Changing a nanobody against an Arthrobacter NUDIX hydrolase

The target is a NUDIX hydrolase from Arthrobacter: MTEAVLAATVVLLRDAPGGLEVLLLQRPAQARAFAGAWVFPGGKVDPEDFGPGEHDPNDGGASPERELLAARRAGVRETWEETGLRMNVDELAQLSVWIPGPHVPRRFRTLFFVAAAPSPEQPIVLNVGELEDYAWLHPETALARHGAGTMTLAPPTWVTLHWLSHCADTATALGQVRTGQPEVFQSRLREDADGRQFVLWPGDADYDDAGRGADPQARHRLEVTSLPWAYERNLGDWPRYFAAEPPATL

The starting binder is a 121-residue nanobody: QVQLVESGGGLVQAGGSLRLSCAASGYTFSNYEMGWFRQAPGKEREGVAAMNINSGSTLYADSVKGRFTISRDKGKNTVYLQMDSLKPEDTATYYCAARSILDPHGTEPQWGQGTQVTVSS

In silico complex, binder last:
Amino acid sequence: MTEAVLAATVVLLRDAPGGLEVLLLQRPAQARAFAGAWVFPGGKVDPEDFGPGEHDPNDGGASPERELLAARRAGVRETWEETGLRMNVDELAQLSVWIPGPHVPRRFRTLFFVAAAPSPEQPIVLNVGELEDYAWLHPETALARHGAGTMTLAPPTWVTLHWLSHCADTATALGQVRTGQPEVFQSRLREDADGRQFVLWPGDADYDDAGRGADPQARHRLEVTSLPWAYERNLGDWPRYFAAEPPATL
Amino acid sequence: QVQLVESGGGLVQAGGSLRLSCAASGYTFSNYEMGWFRQAPGKEREGVAAMNINSGSTLYADSVKGRFTISRDKGKNTVYLQMDSLKPEDTATYYCAARSILDPHGTEPQWGQGTQVTVSS
């Protein structure tokens, strides 16, 4: 089994009139002729993100604690490279881990972090060689654009925005992250007999192939058959978990 | 495990039209971006047109805007490229490509085998 590539993502937040805003970056479309997805700052963890003795490829890589630290360093480095914003590793709170399904030939395991944006004196200086655009958006605005088909989002970005749409401000979001445990999103794709398509996560009644023994009412899924996507979760308490309440509408 | 089969290429005079088709199989179509790329001999493969199959949003290379139209038929899992006002510089092998919009980490596109388009003056 090929080892998954470690990556880090940094969800940068600020408070603005009308509520919480989050920084989104648009990847360029020109290299592939596909529409550029909107993503949070981030990228692969490089060997340089490990300190001396923290990663030994001859000894099975790094411990989970060393991987987490390297991912924090990668998050800080990638945020600087992409946006010019300077962060400290201690400012990054771990939100979630996103793991692709088993047996995928190229697999990325991505650690998501949340942080308050640095002070207003640090302007965004976009890396135009690697990124097309940026925006500070209310999470519900980004979700509405995605539902209208004018903003491309991947499921991790969408689910994170869904959670943020229920947070009034940066302090609320960071407080939830710091008092909880990081959510693990090990994704599995499913299609039902009616042709509906889902991304399932652990705890969902249909997550295991057999489905036996699971609570038949348990849900942790995103229906992606058509726009808008619909998130359904009834595991754990709101708001410490990604809940399936619809976002606020216009 | 998407399989892509292009058809509709051929020889056409400058100013003429062709319609390329790309039939997709092996997975339900609606959660892909699909597009057309082309490669002339000795040149790099370049993007021509793309579509988010779910939303219908499209993107075109500047060199083909106003002349080419990408479209889809969700019921047939097929994407089309209508090519009008063809020029000799449009001569290339045209490839269909598909990329899942559900992959949180991005993936290399899946490619078709290509279909030749030759535009004579």

Residues are numbered sequentially along each chain, not by an antibody scheme. The nanobody's Glu33, Phe37, Ala50, Arg99 and Pro109 gather around target Phe34. Its CDR1 and CDR2 loops reach target Gly149, Gln197 and the loop from Val224 to Leu227, while CDR3 lies against target Phe108, Thr110, Pro155 and Pro156. All structures here are modelled, and every effect on binding is a computational judgment, not a measurement. Each variant is built on the current lead, initially this design, and compared with it.

1. What happens with Gly35 to Ile in CDR1 and Pro109 to Trp in CDR3? Prediction: the pair is expected to diminish binding. In the lead, Gly35 grazes target Phe34 and Pro109 rests against it. The variant has no reliable pose. Either larger side chain might crowd the target's ring, and neither is kept.

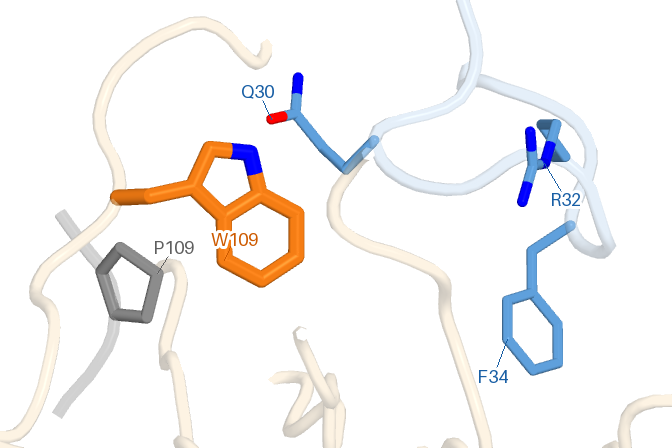
Pro109 to Trp near target Gln30, Arg32 and Phe34, with the old side chain gray, the new one orange and target residues blue. Only one of the repeated predictions is pictured each time, with dashes for its possible hydrogen bonds; some don't hold up in repeat predictions, and the text doesn't count them.

2. How about Met34 to Val in CDR1 with Thr107 to Gly in CDR3? Prediction: modelled affinity holds steady, so the lead stays. Met and Val both just brush target Phe34. Thr107 has no consistent contact, and Gly only skims target Arg106. Binder Ser57 loses its hydrogen bond to target Gly149, apparently at little cost.

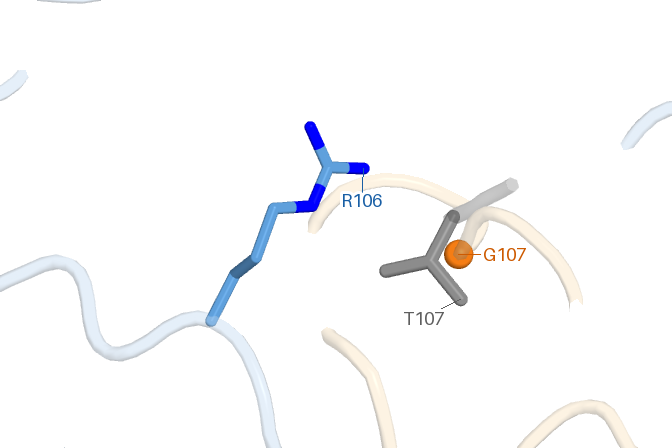
Thr107 to Gly near target Arg106, with the old binder laid onto the new pose.

3. What do Glu33 to Asp and Gly35 to Arg, both in CDR1, do? Prediction: computed affinity falls, and both are dropped. Glu33 lies against target Phe34 and hydrogen-bonds to the backbone of target Ala35, but the variant cannot be placed with confidence. Asp may be too short, or Arg too bulky beside the ring.

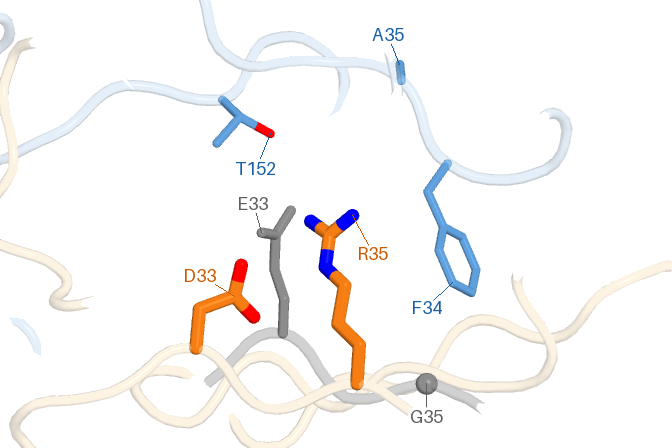
Gly35 to Arg and Glu33 to Asp near target Phe34, Ala35 and Thr152.

4. What follows from Ser30 to Asn in CDR1 and Pro104 to Leu in CDR3? Prediction: the pair is expected to boost binding and becomes the current lead. Ser30 hydrogen-bonds to target Gln197 and Thr225, whereas Asn keeps only a bond to Gln197, through its own backbone. Pro104 contacts target Pro156, and Leu adds target Thr110 and Phe112. Fuller coverage of this largely nonpolar patch is a plausible cause, though neither change is tested alone.

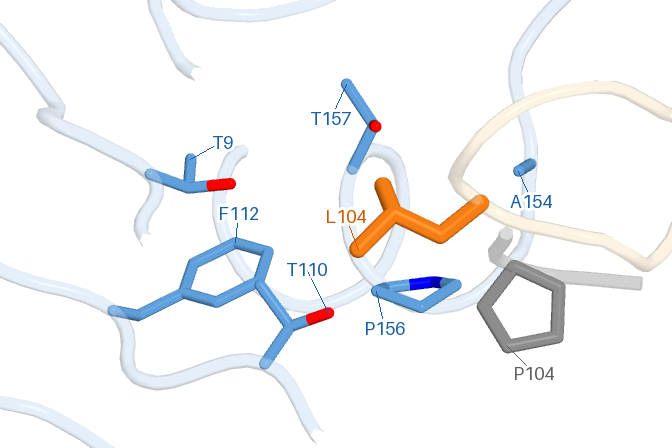
Pro104 to Leu near target Thr110, Phe112 and Pro156.

5. What does Arg99 to Tyr do in CDR3? Prediction: computed affinity is about level, and Arg stays. Both lie against target Phe34. Tyr gives up the hydrogen bond to the backbone of target Ala35 but meets target Gln30, while binder Leu102 and Leu104 gain packing. These effects may cancel.

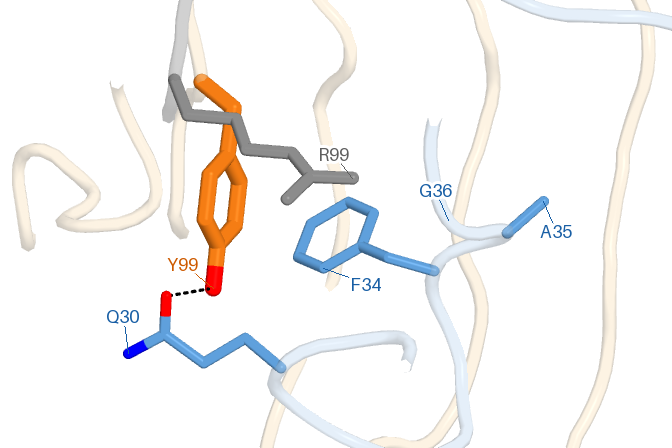
Arg99 to Tyr near target Gln30, Phe34 and Ala35.

6. How do Thr107 to Gly and Pro109 to Val fare in CDR3? Prediction: little changes in modelled binding, and the lead stands. Position 107 makes only glancing contact either way. Val keeps Pro's contact with target Phe34 and adds target Gln30, suggesting that another compact, nonpolar residue can serve here.

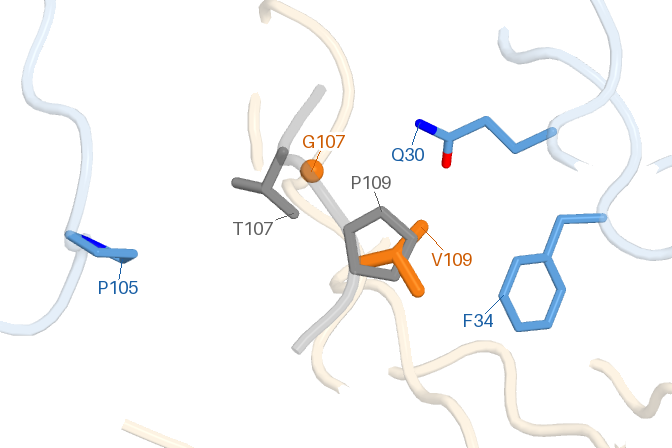
Pro109 to Val and Thr107 to Gly near target Gln30, Phe34 and Pro105.

7. What comes of Asn54 to Lys in CDR2? Prediction: modelled affinity falls sharply, so Asn stays. Asn54 hydrogen-bonds to target Trp229 and the backbone of target Val224, and leans on target Leu227. With Lys, no dependable pose emerges. An amide both donates and accepts hydrogen bonds, whereas charged Lys only donates, which may suit this loop poorly.

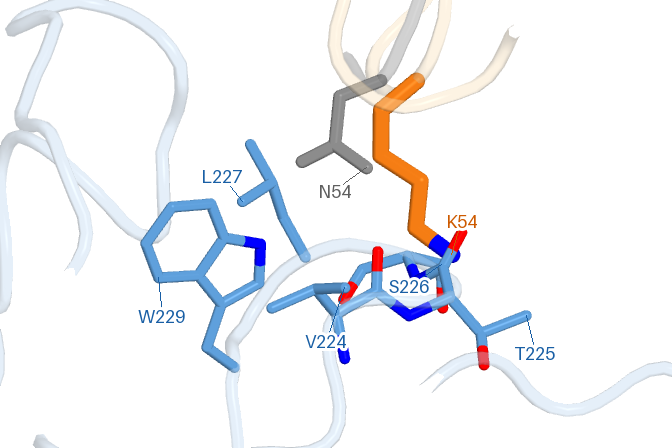
Asn54 to Lys near target Val224, Leu227 and Trp229, with the variant laid onto the earlier design's pose.

8. What about Gly35 to Arg in CDR1 with Ala50 to Asn in CDR2? Prediction: these are expected to diminish binding and are set aside. The pose shifts. Arg hydrogen-bonds to the backbone of target Ala31, but Asn loses Ala50's packing against target Ala33 and Phe34. Binder Phe37 also loses contact with all three. New hydrogen bonds seem not to repay the lost nonpolar fit.

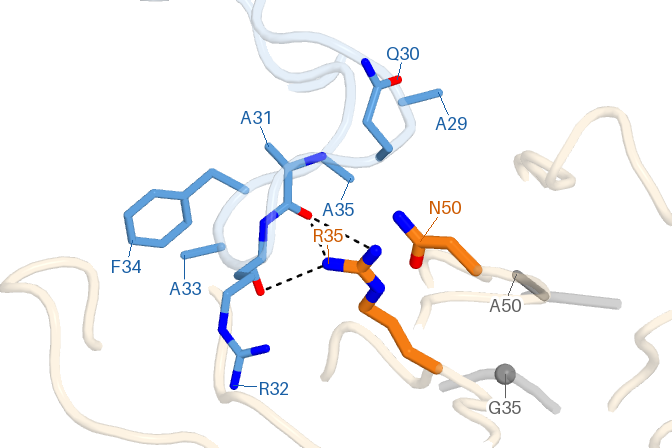
Gly35 to Arg and Ala50 to Asn near target Ala31, Ala33 and Phe34.

9. What is the effect of Asp103 to Glu in CDR3? Prediction: computed affinity rises, making this the current lead. Both residues sit against target Val104, so the contacts do not explain the gain. Glu carries the same charge on a longer side chain, which may settle more comfortably.

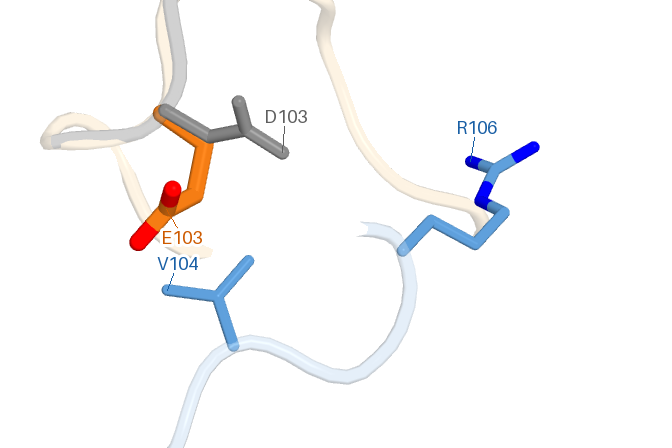
Asp103 to Glu near target Val104 and Arg106.

10. What happens with Asn52 to Ser in CDR2 and Glu103 to Asp in CDR3? Prediction: the pair is expected to diminish binding greatly, and the lead is retained. Asp only grazes target Val104, and Ser loses Asn52's light touch on target Thr152. Nearby, binder Asn54 parts from target Leu227 and Trp229, and Ser57 loses its hydrogen bond. The drop exceeds the earlier difference between Asp and Glu, so Asn52 may help shape CDR2.

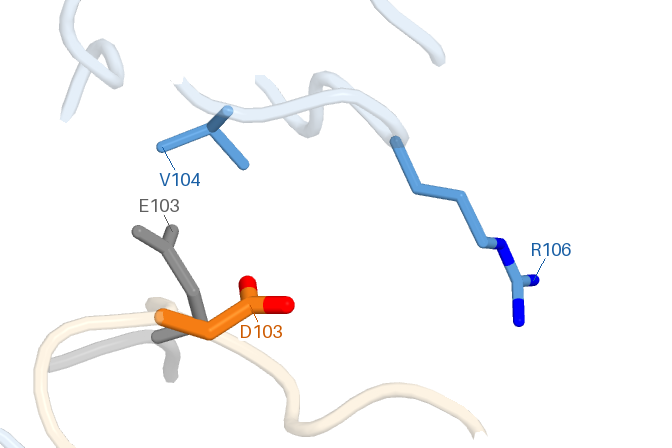
Glu103 to Asp near target Val104 and Arg106.

11. How do Asn54 to Gln in CDR2 and Ile101 to Leu in CDR3 fare? Prediction: modelled affinity rises, and both enter the current lead. Gln preserves Asn's hydrogen bonds to target Trp229 and the backbone of Val224 and Thr225, and extends its packing from target Leu227 to Ser226. Position 101 touches the target only lightly either way, but binder Leu102 gains target Val224, and Leu104 gains target Ala154. Either change could be responsible. Since Gln fits, length alone probably does not explain the result with Lys.

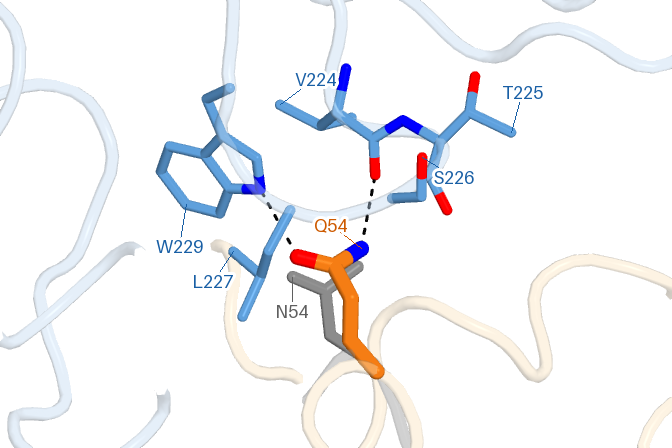
Asn54 to Gln beside target Val224 to Leu227 and Trp229.

12. What do Ser57 to Arg in CDR2 and Thr107 to Ser in CDR3 bring? Prediction: computed binding is much the same, so neither is kept. Arg trades Ser57's hydrogen bond to the backbone of target Gly149 for packing against target Thr150. Position 107 remains peripheral, and binder Leu102 loses contact with target Leu189.

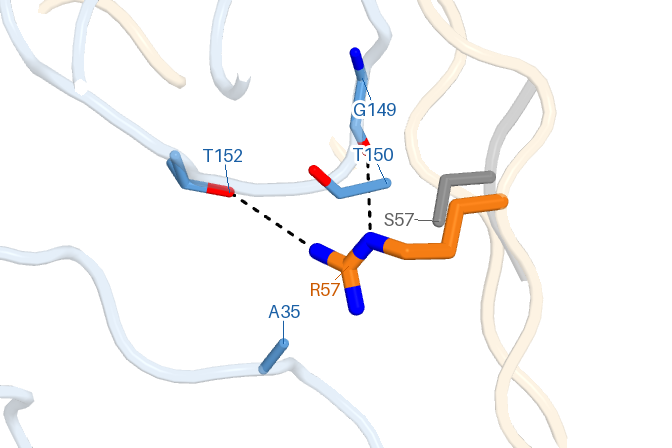
Ser57 to Arg near target Gly149 and Thr150.

13. How about Met34 to Ile in CDR1 and Ile53 to Leu in CDR2? Prediction: modelled affinity hardly moves, nor does the lead. Binder position 34 still only brushes target Phe34, and position 53 has no lasting contact either way. These nonpolar swaps probably lie too far from the interface to matter.

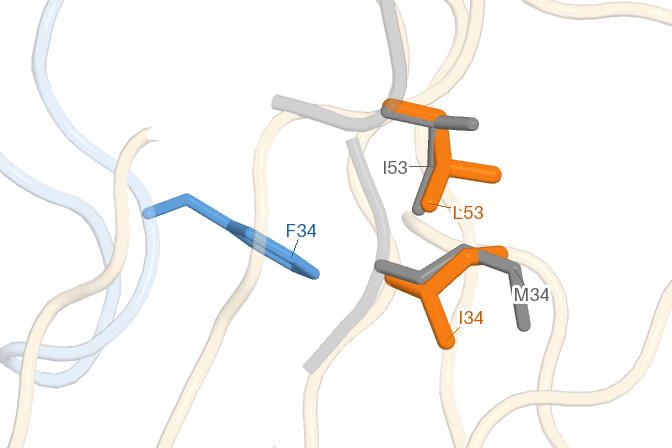
Met34 to Ile and Ile53 to Leu, shown with target Phe34.

14. What follows from Asn31 to Leu in CDR1 and Ala97 to Met in CDR3? Prediction: computed affinity falls, and both are discarded. Leu exchanges Asn31's hydrogen bond to target Gln197 for packing on target Val224. Met contacts target Phe34 as Ala does, but binder Arg99 loses its hold on target Phe34 and Ala35. The lost bond or crowding by Met could be the cause.

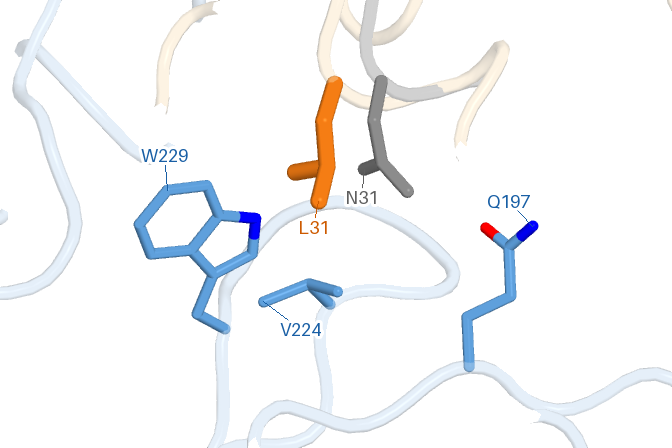
Asn31 to Leu near target Gln197, Val224 and Trp229.

15. What does Ser57 to Arg in CDR2 do alone? Prediction: modelled binding is essentially unchanged, and Ser stays. The hydrogen bond to target Gly149 disappears, and Arg merely skims target Gly149 and Thr150. That bond therefore seems dispensable.

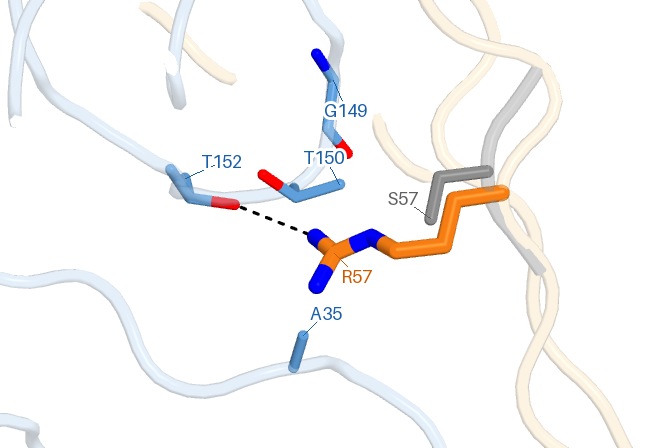
Ser57 to Arg near target Gly149, Thr150 and Thr152.

The best design is variant 11, carrying Ser30 to Asn, Asn54 to Gln, Ile101 to Leu, Asp103 to Glu and Pro104 to Leu. Its interface is modelled with confidence, and its predicted affinity is far above the starting design's.

Final sequence: QVQLVESGGGLVQAGGSLRLSCAASGYTFNNYEMGWFRQAPGKEREGVAAMNIQSGSTLYADSVKGRFTISRDKGKNTVYLQMDSLKPEDTATYYCAARSLLELHGTEPQWGQGTQVTVSS

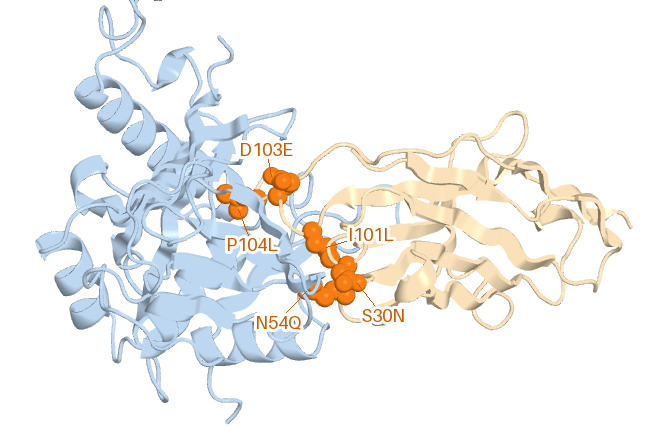
The whole final complex, with the target pale blue, the binder pale orange and side chains that differ from the start as orange spheres.

What does this target want? The predictions favor a close fit around target Phe34, supplied by binder Glu33, Phe37, Arg99, small residues at 35, 50 and 97, and compact Pro or Val at 109. In CDR3 they favor Glu over Asp at 103 and nonpolar coverage from Leu102 and Leu104, which reach target Pro155 and Trp229, and Phe112 and Pro156, respectively. Binder His105 adds hydrogen bonds to target Arg27 and Thr110. At binder position 54, a neutral amide suits the target loop from Val224 to Trp229, and Asn31 offers a polar partner for target Gln197. Binder positions 34, 53, 57 and 107 appear tolerant of the changes tried. The predictions argue against Lys at 54 and, less certainly because those changes come in pairs, against Ser at 52 and extra bulk around target Phe34.